# Editing an antibody Fv against a bacterial FeoA-like protein

The target was a bacterial ferrous iron transporter FeoA-like domain-containing protein.

Target sequence: MADAVPGKKYRIIKIDSGCRLNSRLCAMGFIPGEIFYVSGASRGGPLCVFIKGTKFAIGKGMAEKIQIREI

Starting Fv: VH: QVQLQQSGAEVMKPGASVKISCKGTGYTFTRYSIEWVKQRPGHGLERIGEIIPILDSVNYNEKFRGKATFTADKSSKTAYMQLSSLTSEDSAVYYCARWQGGREPTIYWGQGTSVTVSS VL: DVLMTQTPLSLPVSLGDQASISCRSSQSLLRINGNNDLEWYLQKPGQSPKLLIYKASNRASGVPDRFSGSGSGTDFTLKISRVEAEDLGVYYCFQSSHSPYTFGGGTKLEIK

Predicted structure:
């Protein structure tokens, strides 16, 4: 996810298992099969994404744990 | 084509402030951060930080906190860096840049803005 | 801060020579995703820097295949198989694995 490009849509394939991080991401709507849109990106800061009608800022460290595929 | 056009050279007195502009064209301005880089003659490159227009947020290298201030005007597609309390150590060429990640990453640079602080 | 040490500081060459530039970081640049966020830039006189290599070993678009990057962790190398006149300038390594992101001190590639 960390290399996701603004203006693109992606499907979540896999989220690294077993931690508090997975619980938080799932509560936000980041679950396998879900689609999200990247509205903004930065090299040193978070990705700005849109999922299930809600806007989120996802830190680069969290994003590295999420596998995605461009639709 | 993606282009970053910077403002012209500045000659300033010690203690003054200067504001450098970086206008981004050929892309959706708010979707990408603008990074700022300092190059002193003979001293190589230093990354100052970035502004993230879609989040209205900034990220500074702590060394430059209080020296540099980033702003952006979304309607004019222009990022700004203000340098305060100028000293001779602030004499440099300043670049703006826009990183693009993805499978084939690239970076677009402004042409650079020379700032000279004369005593 | 991650210290990026480049050697040599100056590298005089003849056209057609192979050139090798070293970059060493004070901390590992290997991220949990398996990438080293290490880039190589060339700055020609009077120009903005140009990206050559990203993620330690990948050539950026439009970069000739005589440029190659290698290394992992703390030790990285840029090689130019046959130096051409357009390759002259200052080479910088840059890390974006650890905030604040930092450049190496530069290596000037120049004619003997």
């Amino acid at each position: 996810m960390a290399d996701a490009v603004p203006g693109k849509k992606y499907r979540i394939i896999k989220i690294d298992s077993g931690c508090r991080l997975n619980s938080r991401l799932c509560a936000m709507g980041f679950i396998p099969g879900e689609i999200f849109y990247v509205s903004g990106a930065s090299r040193g800061g978070p990705l700005c994404v849109f999922i299930k009608g809600t806007k989120f800022a996802i830190g680069k460290g969290m994003a590295e744990k999420i596998q995605i595929r461009e639709i | 084509q993606v282009q970053l056009q910077q403002s012209g050279a500045e000659v300033m007195k010690p203690g003054a402030s200067v504001k450098i502009s970086c206008k981004g064209t050929g892309y959706t301005f708010t979707r990408y951060s603008i990074e700022w880089v300092k190059q002193r003659p003979g001293h190589g490159l230093e990354r100052i930080g970035e502004i993230i227009p879609i989040l209205d947020s900034v990220n500074y290298n702590e060394k430059f906190r209080g020296k540099a201030t980033f702003t952006a005007d979304k309607s004019s597609k222009t990022a700004y860096m203000q340098l305060s309390s100028l000293t001779s150590e602030d004499s440099a060429v300043y670049y703006c840049a826009r990183w693009q990640g993805g499978r084939e990453p690239t970076i677009y640079w402004g042409q650079g803005t020379s700032v000279t602080v004369s005593s | 801060d991650v210290l990026m040490t480049q050697t040599p500081l100056s590298l005089p060459v003849s056209l057609g020579d192979q050139a090798s530039i070293s970059c060493r970081s004070s901390q590992s640049l290997l991220r949990i995703n398996g990438n080293n966020d290490l880039e190589w830039y060339l700055q020609k006189p009077g120009q903005s820097p140009k990206l050559l290599i990203y993620k330690a070993s990948n050539r950026a678009s439009g970069v000739p295949d005589r440029f190659s990057g290698s290394g992992s962790g703390t030790d990285f190398t840029l090689k130019i198989s046959r130096v051409e006149a357009e390759d002259l300038g200052v080479y910088y390594c840059f890390q974006s694995s650890h905030s604040p992101y930092t450049f190496g001190g530069g290596t000037k590639l120049e004619i003997k």

Numbering is sequential along each chain; binder residues are marked VH or VL, and unmarked residues belong to the target. All structures and outcomes here were computed, and none came from an assay.

The starting Fv sat over the target's Ser42–Pro46 loop. Arg43 formed salt bridges with VH Glu35 and VL Glu39, among the rings of VH Trp99, VL Phe94 and VL Tyr101, while VH Glu50 hydrogen-bonded to the loop's backbone. CDR-H1 lay against Pro6 and Ala41, and CDR-H2 covered Pro46 and Cys48. Farther out, VL Lys55 paired with Asp3, and VL Arg31 with Glu64.

## CDR-H1, CDR-H2 and the loops near Lys60

The VH p.Arg31His/VH p.Leu55Ile/VL p.Ser96Thr mutant was predicted to leave the Fv better able to bind the target. VH His31 kept arginine's contacts with Pro6 and Ala41 but lost the hydrogen bond to Tyr37. VH Ile55 covered Pro46 and Cys48, as leucine had. Where VL Ser96 had grazed Arg43, threonine rested against it and made a backbone hydrogen bond to Lys60, while VL Phe94 eased away from Arg43. Threonine's extra methyl may have improved the fit, though its effect was not isolated. This mutant became the template, the base for further edits.

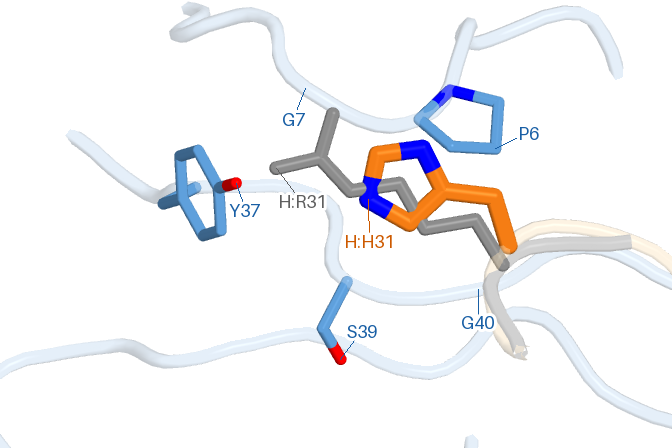
VH p.Arg31His near Pro6 and Tyr37, with the old side chain gray, the new one orange and target residues blue. These views use one predicted model apiece and draw its polar contacts as dashes; the discussion ignores those that don't recur across predictions.

The sequence containing VH p.Ser33Leu/VH p.Asn59Ala was modelled as binding far more loosely than the template, and was dropped. It could not be placed reliably on the target. VH Ser33 had lain against Ser42, backbone-bonded to Ala41, whereas VH Asn59 only brushed Gly44 and Gly45. Leucine may have been too bulky for so close an approach.

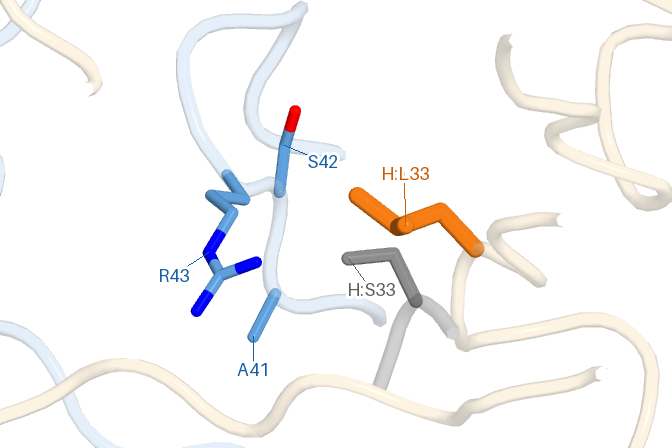
VH p.Ser33Leu beside Ala41, Ser42 and Arg43.

Predicted affinity following VH p.Ile54Leu/VL p.Asp37Tyr was roughly maintained, and the template stayed. VH Leu54 kept the Cys48 contact and added Ser39, while VH Ile55 left Pro46. VL Tyr37 gave up aspartate's salt bridge to Lys60 and merely skimmed Asp3, suggesting that the bridge was dispensable.

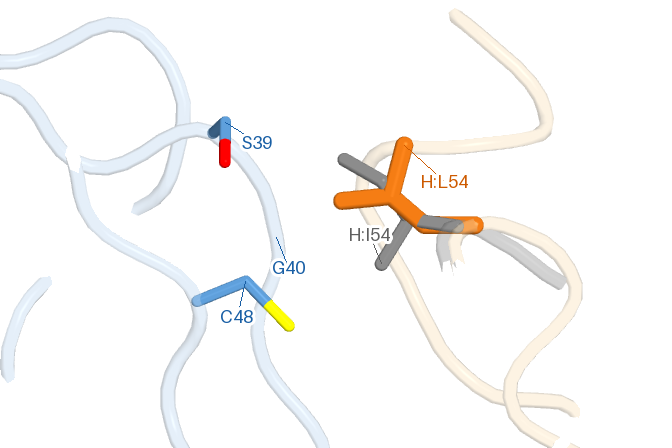
VH p.Ile54Leu with Ser39, Gly40 and Cys48.

With VH p.Trp99Phe/VH p.Pro105Tyr/VL p.Thr96Ser, the modelled association deteriorated, so the template was kept. VH Phe99 still met Arg43, with a smaller ring, and VH position 105 made no lasting contact before or after. VL Ser96 lost threonine's fit against Arg43 and the bond to Lys60. Thinner packing around Arg43 was a plausible cause.

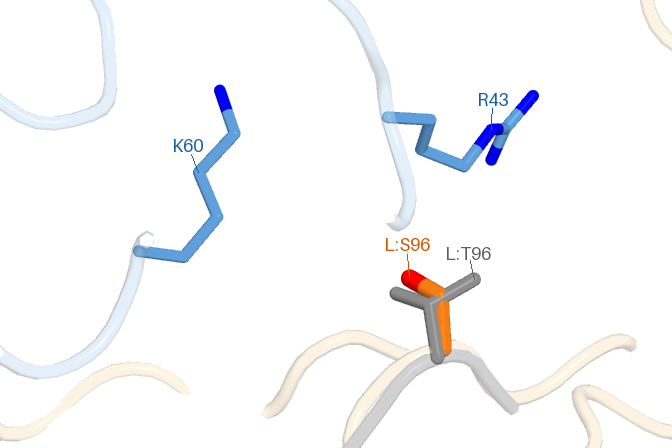
VL p.Thr96Ser with Arg43 and Lys60.

## Around Pro6 and Ala41

The VH p.Thr30Asp/VH p.Ser33Asp/VH p.Ile55Gln mutant was predicted to be far less able to bind, and was discarded. No dependable complex emerged. In the template, VH Thr30 skimmed Ser39 and Gly40, VH Ser33 hugged Ala41 and Ser42, and VH Ile55 covered Pro46 and Cys48. Burying charged or polar groups there could carry a desolvation cost.

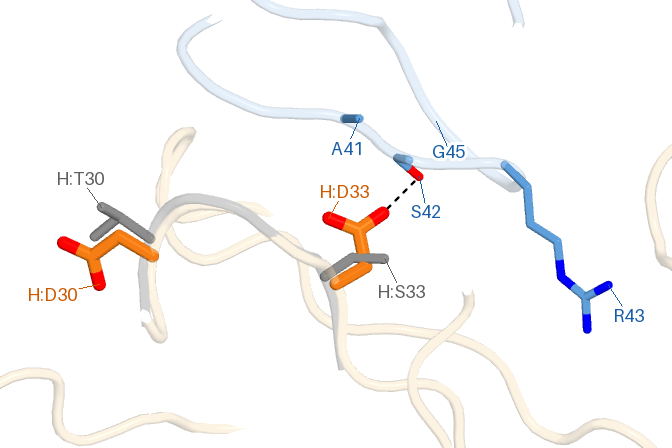
VH p.Ser33Asp/VH p.Thr30Asp with Ala41, Ser42 and Arg43.

The sequence containing VH p.Tyr32Arg/VH p.Ile55Val/VH p.Asn59Ile was computed to bind much more loosely, leaving the template unchanged. Its placement was uncertain. The edits removed an aromatic ring from Pro6, shortened the side chain over Pro46 and Cys48, and put a hydrophobic group near Gly44 and Gly45. Proline stacks well on aromatic rings, so the tyrosine may have been missed.

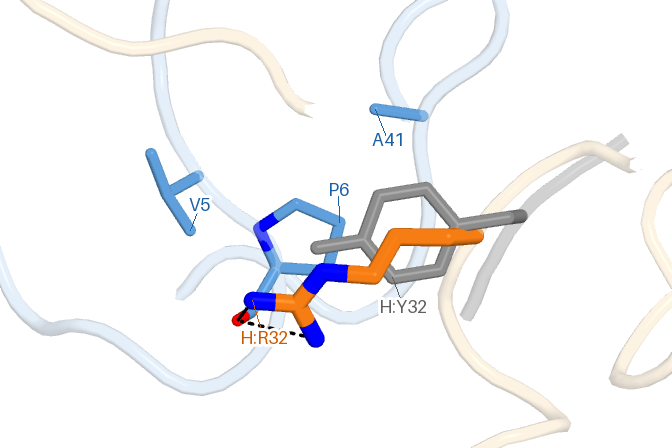
VH p.Tyr32Arg near Val5, Pro6 and Ala41.

Expected affinity following VH p.Thr30Asp/VH p.His31Asn/VH p.Asn59Thr decreased sharply, and the template stood. VH His31 had touched Pro6 and bonded to Ala41, while the other positions scarcely reached the target. Without a trustworthy new structure, the contacts did not explain so large a loss.

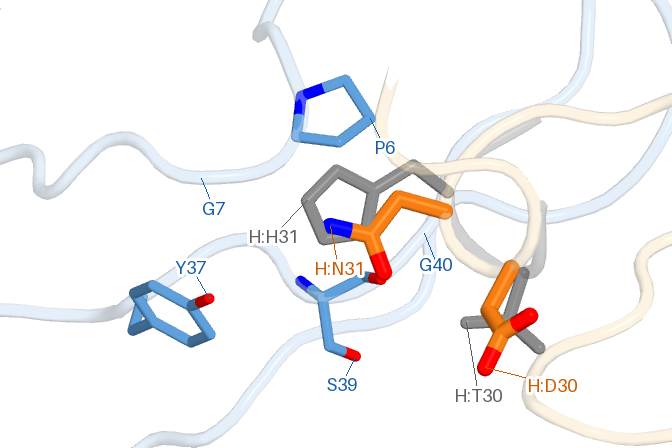
VH p.His31Asn/VH p.Thr30Asp with Pro6, Tyr37 and Ser39.

With VH p.Tyr32Arg/VL p.Phe94Met/VL p.Thr96Leu, the predicted association deteriorated severely, and nothing was carried forward. The binding arrangement was unresolved. The ring against Pro6 was again removed, and both VL edits reshaped the surroundings of Arg43, so either region could have been responsible.

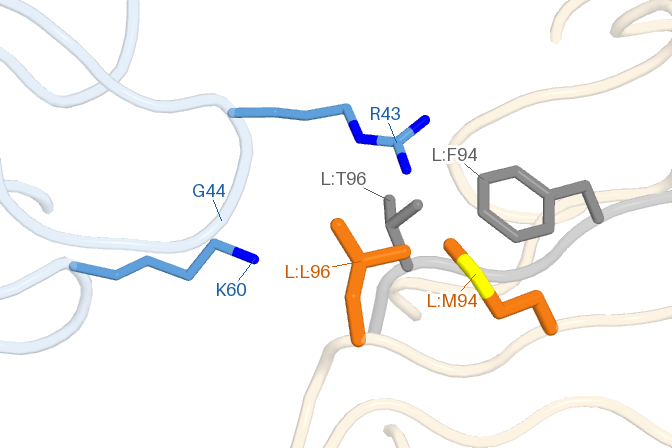
VL p.Thr96Leu/VL p.Phe94Met with Arg43, Gly44 and Lys60.

## The Arg43 pocket and its VH flank

The VH p.Ile107Val/VL p.Asp37Asn/VL p.Glu39Asp mutant was predicted to be better able to bind, and became the template. VL Asp39 kept the salt bridge to Arg43 with a shorter side chain, VL Asn37 lost the one to Lys60, and VH Val107 remained at the fringe of Arg43. Elsewhere, VH Trp99 gained Ser42, VL Asn33 gained Glu64, and VH Ile55 lost Cys48. Shorter pocket residues perhaps let the target loop settle more comfortably.

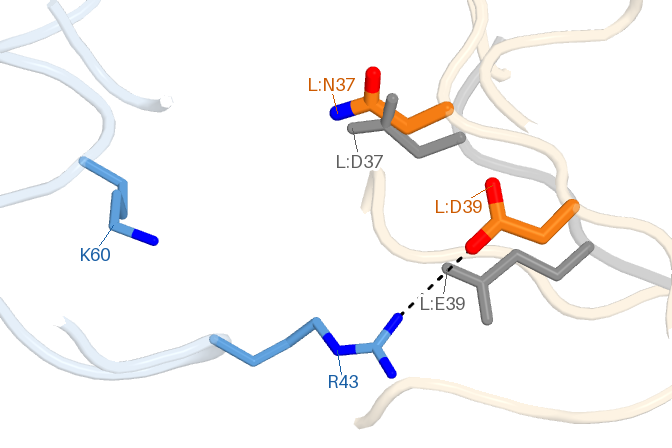
VL p.Glu39Asp/VL p.Asp37Asn with Arg43 and Lys60.

The sequence containing VH p.His31Arg/VH p.Ile52Leu was modelled as binding more tightly still, and replaced the template. The restored VH Arg31 regained the Tyr37 hydrogen bond and reached Ser39, while VH Leu52 added Ala41 to its Ser42 contact. CDR-H2 contacts shifted: VH Ile54 left Gly40 and Cys48, VH Ile55 traded Pro46 for Cys48, and VH Ser57 took up Pro46. Arginine's reach and leucine's different branching may both have helped.

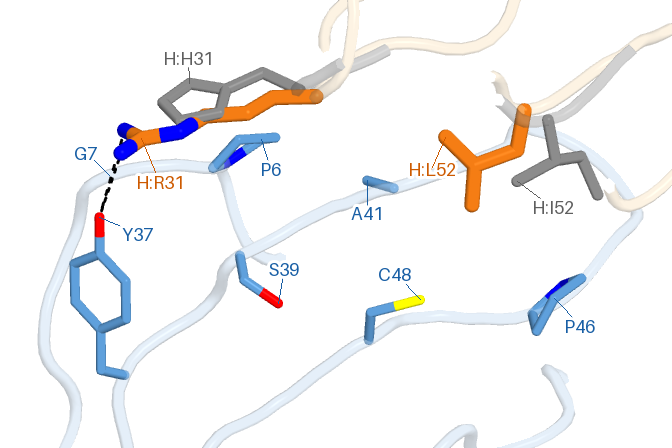
VH p.His31Arg/VH p.Ile52Leu with Pro6, Tyr37, Ser39 and Ala41.

Computed affinity following VH p.Glu35Lys/VH p.Ile55Val/VH p.Trp99Tyr fell far below that of the template, which was retained. No credible complex was obtained. Lysine put a positive charge where VH Glu35 had paired with Arg43, making repulsion a likely cause, although the side chains against Cys48 and Ser42 also shrank.

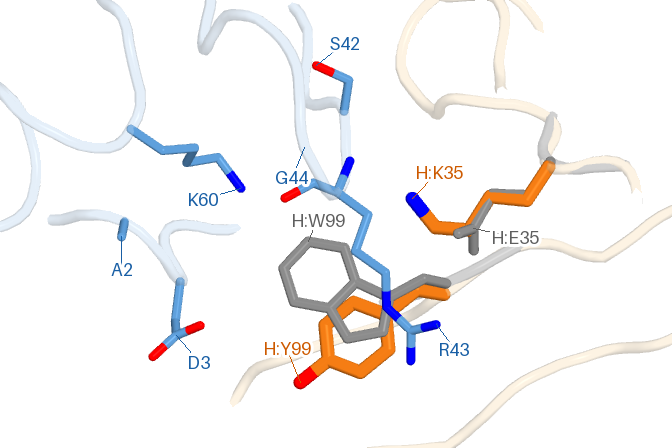
VH p.Trp99Tyr/VH p.Glu35Lys laid onto the template's pose, near Ser42, Arg43 and Gly44.

With VH p.Arg31Gly/VH p.Leu52Val/VL p.Asp39Glu, the modelled association weakened, and the edits were dropped. VH Gly31 kept only the backbone bond to Ala41, VH Val52 lost its Ala41 contact, and VL Glu39 still bridged to Arg43. Renewed contacts elsewhere with Pro46, Cys48 and Glu64 apparently did not compensate.

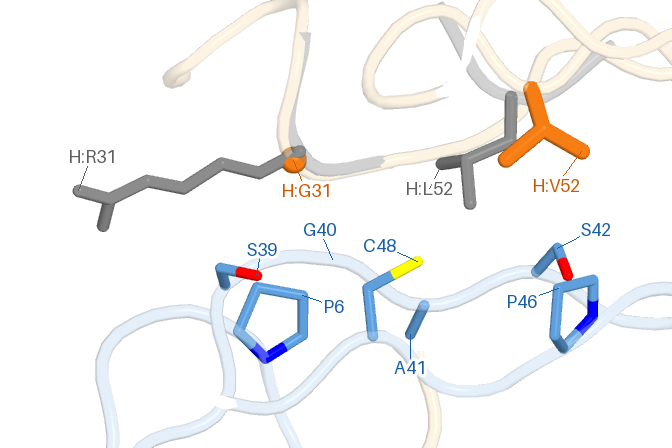
VH p.Arg31Gly/VH p.Leu52Val with Pro6, Ser39, Ala41 and Ser42.

## The Asp3 edge and the CDR3 loops

The VH p.Leu52Ile/VH p.Ile55Val/VL p.Lys55Asn mutant was predicted to be much less able to bind, and was set aside. Its position on the target was unclear. Earlier templates had accommodated VH Ile52, so suspicion fell more on removing the lysine paired with Asp3, or on shortening the side chain against Cys48.

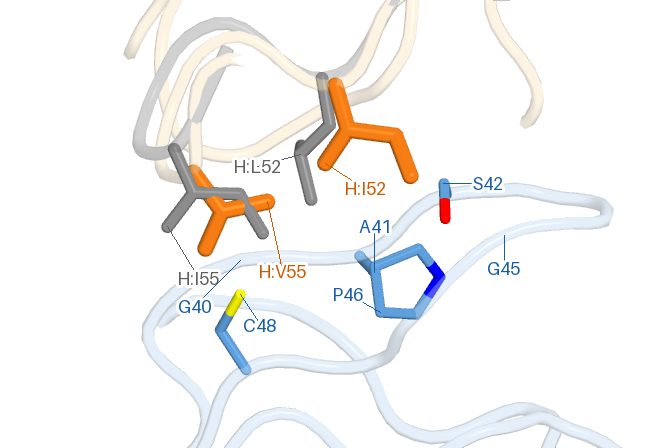
VH p.Leu52Ile/VH p.Ile55Val laid onto the template's pose, near Ala41, Ser42, Pro46 and Cys48.

The sequence containing VH p.Asn59Gln/VH p.Gly102Lys/VL p.Phe94Gln was expected to bind more loosely, so the template remained. VH Gln59 reached Gly45, and VL Gln94 stayed marginal to Arg43. VH Lys102 leaned on Asp3 but lost glycine's backbone hydrogen bond, and VH Arg103 came near the like-charged Lys8. VH Ser33 gained a bond to Arg43's backbone, but packing was lost between VH Glu50 and Arg43, and between VH Trp99 and Ser42. CDR-H3 may have needed glycine's flexibility.

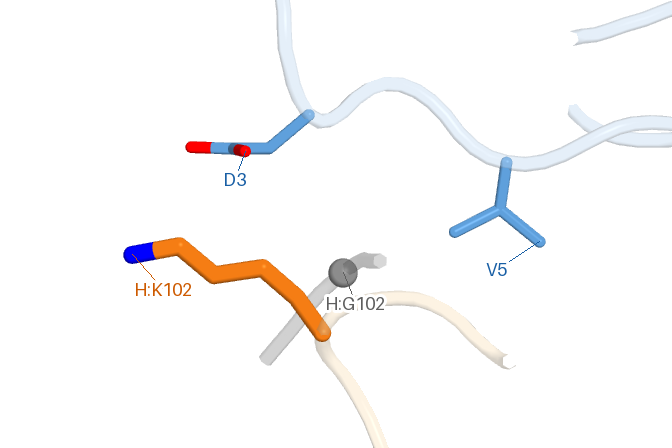
VH p.Gly102Lys beside Asp3 and Val5.

Predicted affinity following VH p.Val107Leu/VL p.Lys55Ile/VL p.Tyr101Ala decreased greatly, and the template was kept. VL Ile55 lost the Asp3 salt bridge, and VL Ala101 lost tyrosine's hydrogen bond to the Arg43 backbone and its cover over Arg43 and Gly44. VH Leu107 now pressed on Arg43 while VH Glu35 ceased to, and VH Trp99 reached Ala41. The added packing seemingly could not replace the missing lysine and tyrosine.

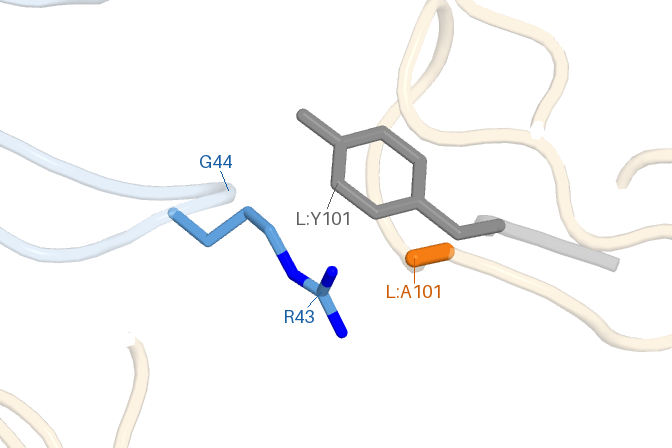
VL p.Tyr101Ala with Arg43 and Gly44.

## The whole interface

The best design carried VH p.Ile52Leu/VH p.Leu55Ile/VH p.Ile107Val and VL p.Asp37Asn/VL p.Glu39Asp/VL p.Ser96Thr. It was predicted to bind far better than the start, with a confidently modelled interface.

Final Fv: VH: QVQLQQSGAEVMKPGASVKISCKGTGYTFTRYSIEWVKQRPGHGLERIGEILPIIDSVNYNEKFRGKATFTADKSSKTAYMQLSSLTSEDSAVYYCARWQGGREPTVYWGQGTSVTVSS VL: DVLMTQTPLSLPVSLGDQASISCRSSQSLLRINGNNNLDWYLQKPGQSPKLLIYKASNRASGVPDRFSGSGSGTDFTLKISRVEAEDLGVYYCFQTSHSPYTFGGGTKLEIK

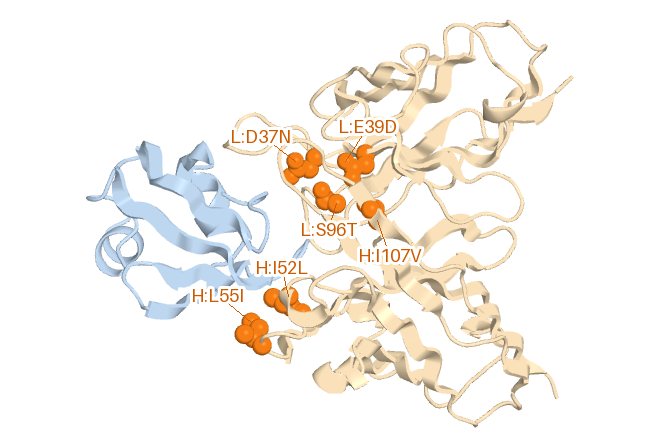
The final complex, with the target pale blue, the binder pale orange and side chains that differ from the start as orange spheres.

The predictions favored an acidic, aromatic pocket for Arg43: carboxylates at VH Glu35 and VL Asp39, rings at VH Trp99 and VL Tyr101, a hydrogen bond from VL Tyr41, and VL Thr96 nearby. VH Glu50 and a small VH Ser33 held the adjoining backbone. On the flank, they favored long VH Arg31 for Tyr37, aromatic VH Tyr32 for Pro6, and aliphatic VH Leu52 and VH Ile55 for Ala41 and Cys48. VH Gly102 and VL Lys55 secured Asp3, whereas a salt bridge to Lys60 appeared optional.

Because edits always came in groups, the warnings are inferences. The predictions disfavored positive charge or smaller rings in the Arg43 pocket, aspartate at VH 30, bulk or charge at VH 33, arginine at VH 32, shorter or polar residues at VH 55, and loss of the bonds to Asp3.